# A helical minibinder against an Arc family protein

The target is an Arc family DNA-binding protein from Gluconobacter, possibly a single domain of it.

Target sequence: MADEDRYTRITLRIPKELTALLKAAADDSSHSMNAEIVQRLEQSFHNDAFIEVNDDMAEVNLTLAMDMFEWKKEILDSVENDPAATEIEKAIASHEFDKAQRHMRSLFSAVRLSAPLKAELAKRKIR

The starting design is a minibinder of 84 residues: SEEETAEKARAILEAFKRQVAKAKARGVHPDVLQEAAAINNTFQNFVFDNGGRYTLDDARRVAREVAPNNPEAREIFLAVFDDL

The two are predicted to dock like this:
Amino acid sequence: MADEDRYTRITLRIPKELTALLKAAADDSSHSMNAEIVQRLEQSFHNDAFIEVNDDMAEVNLTLAMDMFEWKKEILDSVENDPAATEIEKAIASHEFDKAQRHMRSLFSAVRLSAPLKAELAKRKIR
Amino acid sequence: SEEETAEKARAILEAFKRQVAKAKARGVHPDVLQEAAAINNTFQNFVFDNGGRYTLDDARRVAREVAPNNPEAREIFLAVFDDL
Repeated sequence: MADEDRYTRITLRIPKELTALLKAAADDSSHSMNAEIVQRLEQSFHNDAFIEVNDDMAEVNLTLAMDMFEWKKEILDSVENDPAATEIEKAIASHEFDKAQRHMRSLFSAVRLSAPLKAELAKRKIR
Repeated sequence: SEEETAEKARAILEAFKRQVAKAKARGVHPDVLQEAAAINNTFQNFVFDNGGRYTLDDARRVAREVAPNNPEAREIFLAVFDDL
């Protein structure tokens, strides 16, 4: 039983069909009708707000990965054009570029692109 | 509440974006910024998992755990809490 001091008492009018759905779900989850309702209300607020924060965070992460990718590309171009660069140095720069590119691409597929980010991608000509 | 948790997480994220912008303006390397973001990502998860409750010591602990060898990344992340 939940602690009464943690709860407020309210009275709601709920359509009978929705009440039946809630009852069935509570039975399937092996918990009370009140617990089922509370869980669904909590998930509703968590899902909406969590999604917004996660989308914003994913956009920040992608932007920083784009910056890393361009930095590693500049290093790779510099090393490839340096007559004093060793084959080991070239291999390291190539590996670091490939790693940065794969990381950026993995984040790109997971992000819902905002208009500012789409414009930035077009400006950078990232593929 | 979950809404209050998300509001705290959003405030931290917005402050983090400002700290990243300041660091970029100072010429901080992208690899440092990426590691600062890794700290922020982990701390965001902690905030959600802990019901929106956190202390500055929690932030310091997460920063040290994620980026033990990058004091500059830790400082960029921790500056968030001066900007809230």

Its first two helices lie along a largely helical stretch of the target. At one end, binder Glu2 meets target His46, and binder Phe48 rests on target Phe50 and Val53. In the middle, binder Leu13, Asn41 and Gln44 gather around target Met57. At the other end, binder His29, Pro30 and Asp31 touch target Trp71. Salt bridges join binder Arg10 to target Glu52 and Asp56, and binder Lys24 to target Asp67.

All structures and binding changes described here are computed, not measured. Each variant is compared with the template, the best design up to that point.

## 1. T42P

For the T42P variant, the predicted strength of binding persists. Binder position 42, in the second helix, makes no steady target contact as threonine or proline. Proline often disturbs helices, and binder Arg10 does lose its salt bridge to target Asp56, but at no evident cost. The template is unchanged.

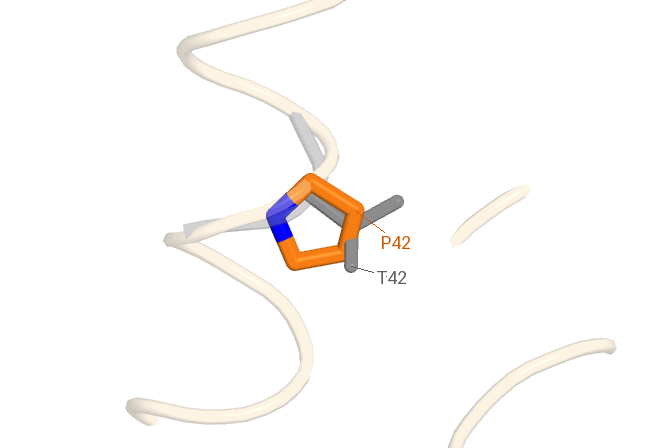
The T42P site, with no target residue near enough to draw; close-ups show the old side chain in gray, the new in orange and target residues in blue. Only one of the repeated predictions is pictured each time, with dashes for its possible hydrogen bonds; only those that persist from model to model count as bonds in the text.

## 2. P30Y

P30Y is predicted to weaken binding. Binder Pro30, at the start of the second helix, fits against target Asp67, Met68 and Trp71. Tyrosine keeps the first two but loses Trp71, while neighboring binder Asp31 parts from Met68 and Trp71. The compact proline ring probably permits a close approach that the bulkier tyrosine prevents. Proline stays.

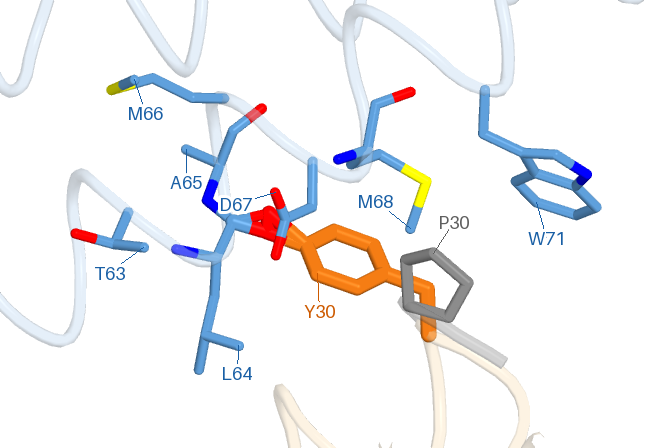
P30Y beside target residues including Asp67, Met68 and Trp71.

## 3. H29K

By the model's estimate, H29K is probably a better binder. Position 29, in the binder loop preceding the second helix, leans on target Trp71 both before and after. Lysine can lay its methylene groups and positive charge over an indole ring, which may suit this spot, though the unchanged contact does not establish a cause. H29K becomes the template.

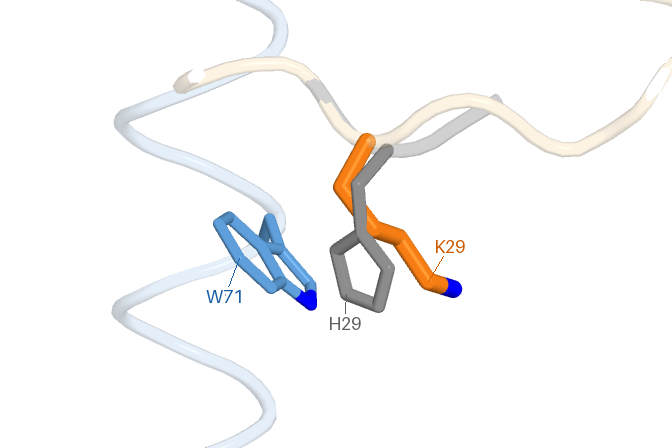
H29K and target Trp71.

## 4. N40Q

For the N40Q variant, the computed strength of binding grows. In the binder's second helix, Asn40 only grazes target Met57, whereas glutamine, one methylene longer, settles against it. Binder Gln44 meanwhile moves from Met57 to target Val53 and forms a hydrogen bond with target Asn54, and binder Asp31 leaves target Met68. The added reach and the repositioned Gln44 plausibly both contribute. The template now carries H29K/N40Q.

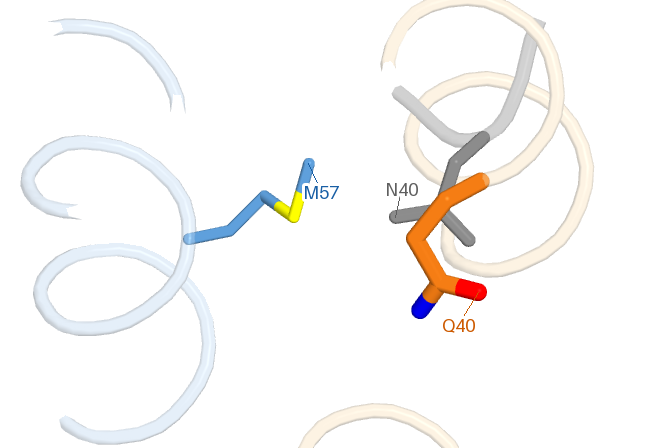
N40Q and target Met57.

## 5. Q40Y

Q40Y weakens predicted binding. Tyrosine still touches target Met57, but the surrounding interface shifts. Binder Glu2, Ala6 and Gln44 lose target Phe50, Ala49 and Val53, respectively. New contacts from binder Arg10, Leu13 and Asp31 to target Asp56, Val53 and Met68 apparently fail to compensate. Position 40 seems to need enough length to reach Met57 without the bulk of a rigid ring. Glutamine is retained.

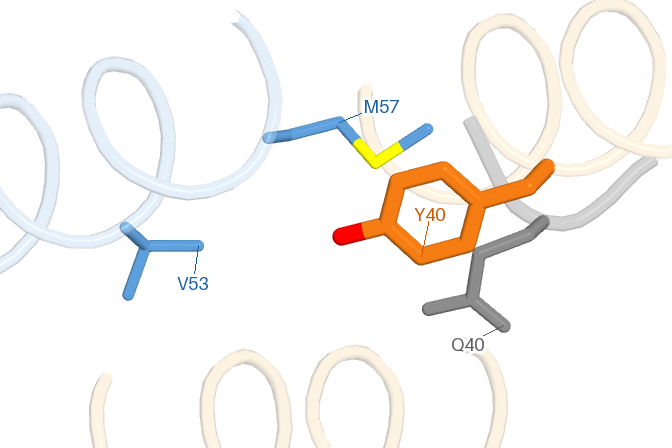
Q40Y with target Val53 and Met57.

## 6. L33V

L33V is probably a neutral change in the model. Leu33, on the binder's second helix, makes a hydrophobic contact with target Leu64, and the shorter valine preserves it. Binder Asp31 also regains target Met68. The site appears to tolerate a smaller aliphatic group, and the template keeps leucine.

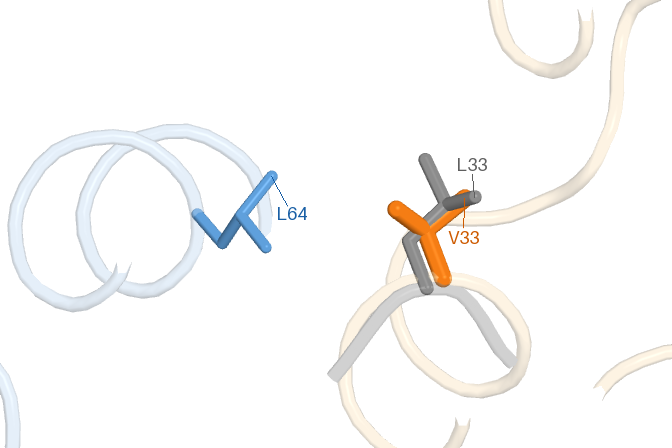
L33V and target Leu64.

## 7. E2Q

With E2Q, the expected strength of binding holds steady. Glu2, at the beginning of the binder's first helix, lies against target Phe50. Glutamine keeps that contact and adds target His46. The two side chains share a shape, so the result suggests that the negative charge matters little here. The mutation is not adopted.

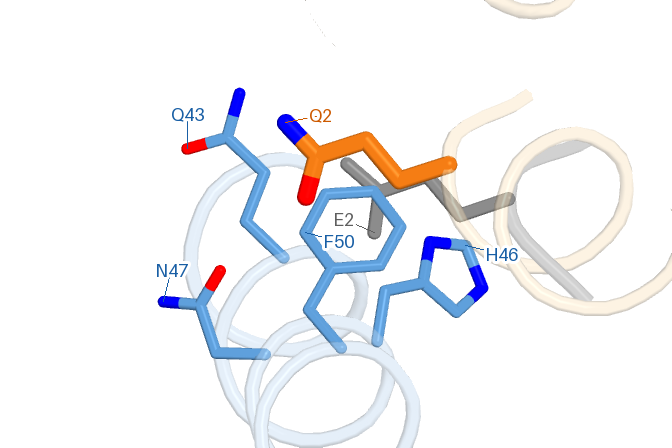
E2Q near target Gln43, His46, Asn47 and Phe50.

## 8. N41K

N41K has no appreciable effect on predicted binding. Asn41, in the binder's second helix, touches target Met57 and hydrogen-bonds to target Asn61. Lysine remains on Met57 but bonds to target Asn54 instead, and binder Gln44 picks up Met57. One polar partner replaces another in what looks like an even exchange. Asparagine stays.

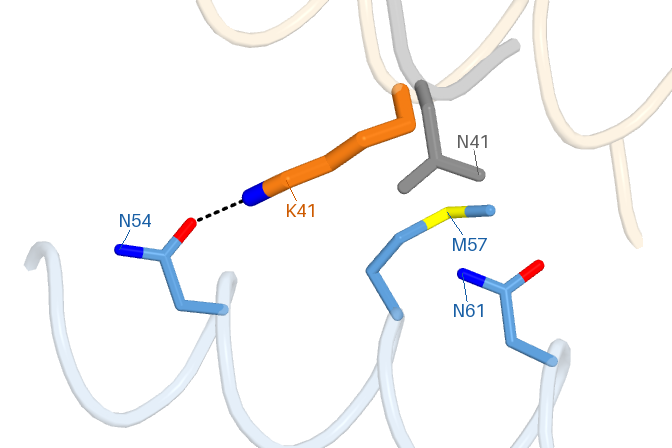
N41K with target Asn54, Met57 and Asn61.

## 9. Q34M

The calculation marks Q34M as probably neutral. Gln34, in the binder's second helix, contacts target Met68. Methionine reaches both Met68 and target Leu64, and binder Asp31 joins it on Met68. A nonpolar side chain is a natural match for this patch, yet the extra contacts bring no clear advantage. The template stands.

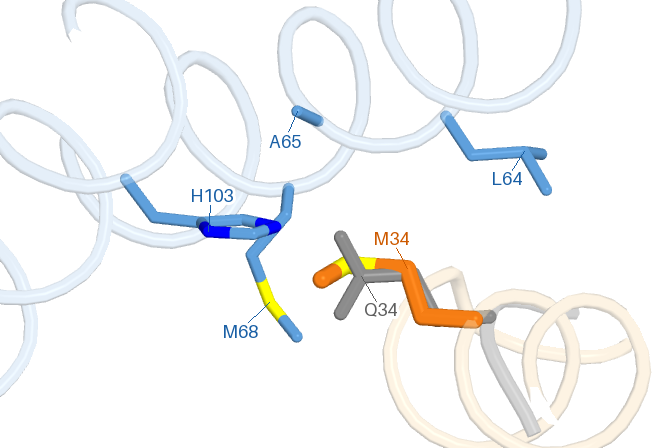
Q34M with target Leu64, Ala65, Met68 and His103.

## 10. R10E

For the R10E variant, modelled binding keeps about the same strength. Arg10, in the binder's first helix, forms a salt bridge with target Glu52 and rests on target Val53. Glutamate forfeits the bridge and only brushes Val53. Binder Glu3 gains target His46, while binder Gln44 trades Val53 for target Met57. Tolerance of a charge reversal suggests that the bridge contributes little, perhaps because water competes for both charges. Arginine is kept.

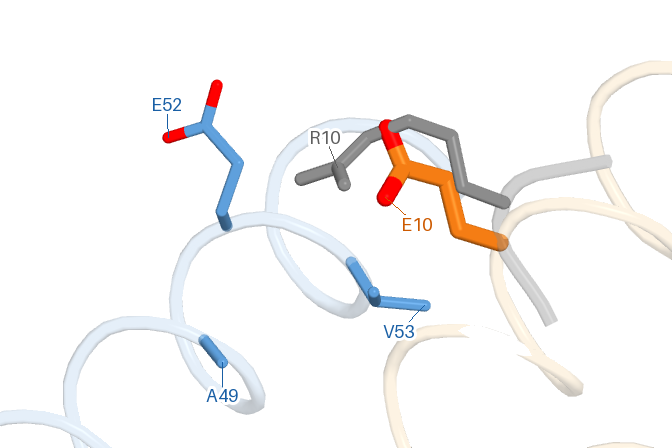
R10E with target Ala49, Glu52 and Val53.

## 11. E2D

E2D leaves predicted binding essentially unchanged. The shorter aspartate maintains the binder's contact with target Phe50 and adds packing and a hydrogen bond to target His46. Binder Gln44 also gains target Met57. As with glutamine at position 2, reaching His46 yields no clear benefit, so glutamate remains.

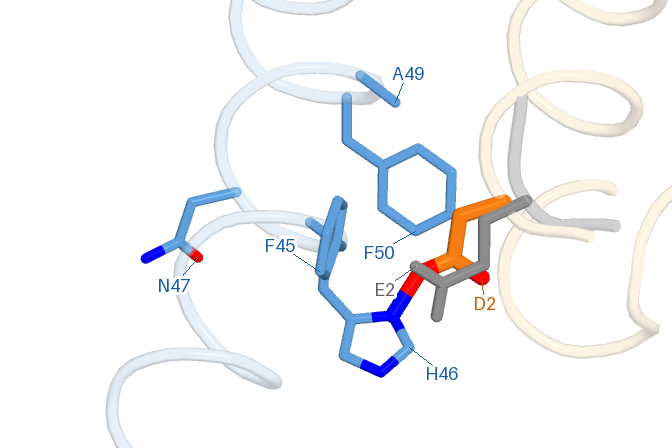
E2D near target residues including His46 and Phe50.

## 12. L33I

L33I is computed to be a probable neutral change. Isoleucine meets target Leu64 just as leucine and valine do. Binder Asp31 gains target Met68, and binder Gln44 exchanges target Val53 for Met57. This hydrophobic contact seems indifferent to side-chain branching, and the template is unaltered.

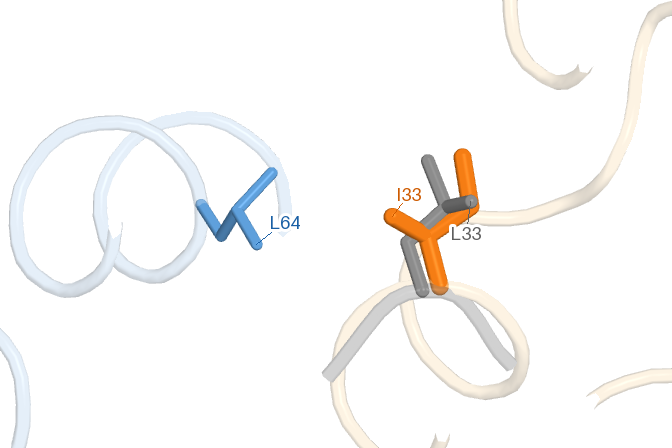
L33I and target Leu64.

## 13. N41M

In the N41M variant, the predicted strength of binding is maintained. Methionine at binder position 41 lies against target Met57 but gives up the hydrogen bond to target Asn61. That bond therefore looks dispensable, or is offset by nonpolar packing. Contact with Met57 is what asparagine, lysine and methionine have in common here. The template keeps Asn41.

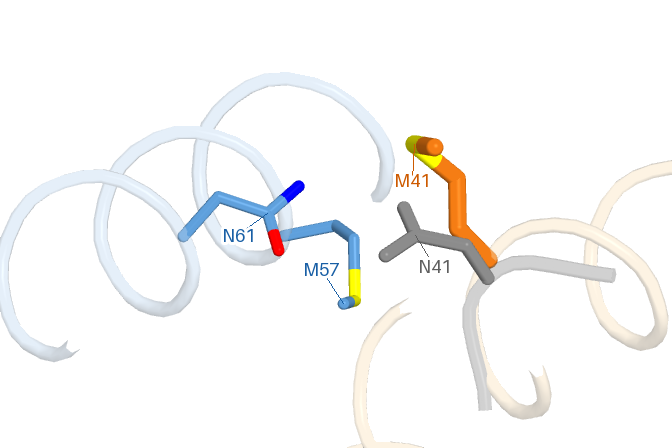
N41M with target Met57 and Asn61.

## 14. Q44P

Q44P is expected to weaken binding. Gln44, in the binder's second helix, touches target Val53 and hydrogen-bonds to target Asn54. Proline contacts Val53 and target Met57 but cannot supply that bond. Although binder Asp31 gains target Met68, binder Glu2 and Thr5 lose target Phe50, and binder Ala6 loses target Ala49. The missing bond and the loosened first helix are likely causes. Helix distortion may contribute, though proline is tolerated at binder position 42. Glutamine stays.

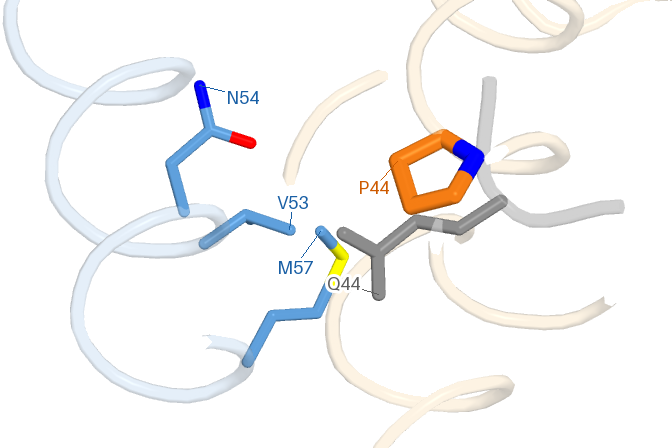
Q44P with target Val53, Asn54 and Met57.

## 15. Q44R

The prediction for Q44R is probably a worse binder. Arginine makes only glancing contact with target Val53, Asn54 and Met57, and the hydrogen bond disappears. Binder Thr5 loses target Phe50 and binder Phe48 loses Val53, while binder Asp31 gains target Met68. Both replacements at position 44 give up the Asn54 bond and some nearby packing, suggesting that a neutral amide of glutamine's length fits this site particularly well. The template keeps it.

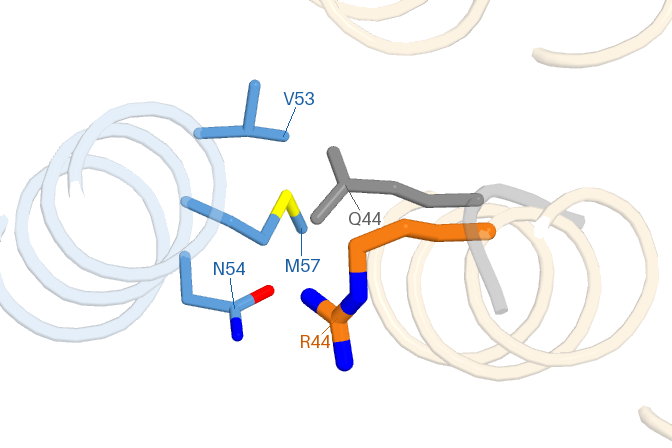
Q44R with target Val53, Asn54 and Met57.

## 16. K24Y

For the K24Y variant, the computed strength of binding barely changes. Lys24, in the binder's first helix, forms a salt bridge with target Asp67. Tyrosine substitutes a hydrogen bond and packs against both Asp67 and target Leu64. Binder Asp31 and Gln44 gain target Met68 and Met57, respectively. These interactions appear to balance the lost ion pair, and lysine is retained.

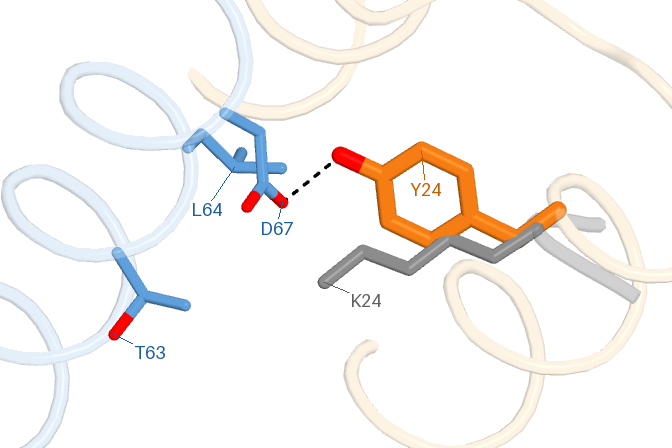
K24Y with target Thr63, Leu64 and Asp67.

## The resulting design

The best design overall is H29K/N40Q. It is predicted to bind far better than the starting design, and its interface is modelled with confidence.

Final sequence: SEEETAEKARAILEAFKRQVAKAKARGVKPDVLQEAAAIQNTFQNFVFDNGGRYTLDDARRVAREVAPNNPEAREIFLAVFDDL

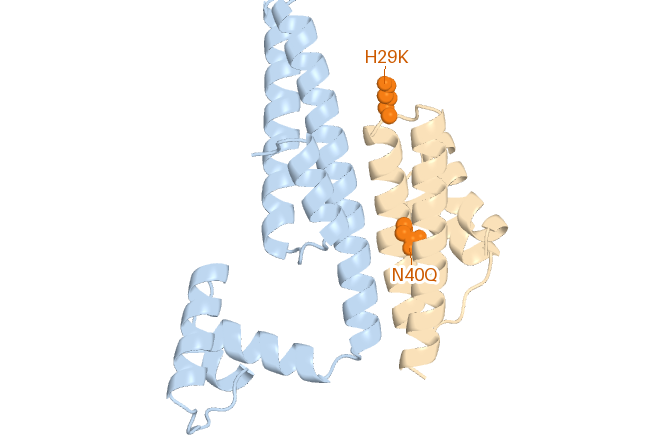
The final complex, with the target in pale blue, the binder in pale orange and the side chains of H29K and N40Q as orange spheres.

## What this target asks of a binder

The predictions favor a close fit in two regions. At target Trp71, they prefer lysine to histidine at binder position 29, and a compact proline at 30 that also touches target Asp67 and Met68. Around target Val53, Asn54 and Met57, they favor glutamines at binder positions 40 and 44, the first reaching Met57 and the second hydrogen-bonding to Asn54. Packing of the binder's first helix on target Ala49 and Phe50 also seems worth preserving, since it erodes in several variants predicted to bind less well.

Other binder positions allow more choice. Position 33 accepts leucine, valine or isoleucine against target Leu64, and position 41 accepts polar or nonpolar side chains that touch target Met57. The substitutions tried at 2, 10, 24, 34 and 42 make little predicted difference, even when they remove a salt bridge or add contacts. The changes to avoid, according to the predictions, are tyrosine at 30 or 40 and proline or arginine at 44, each of which costs contacts beyond the mutated residue.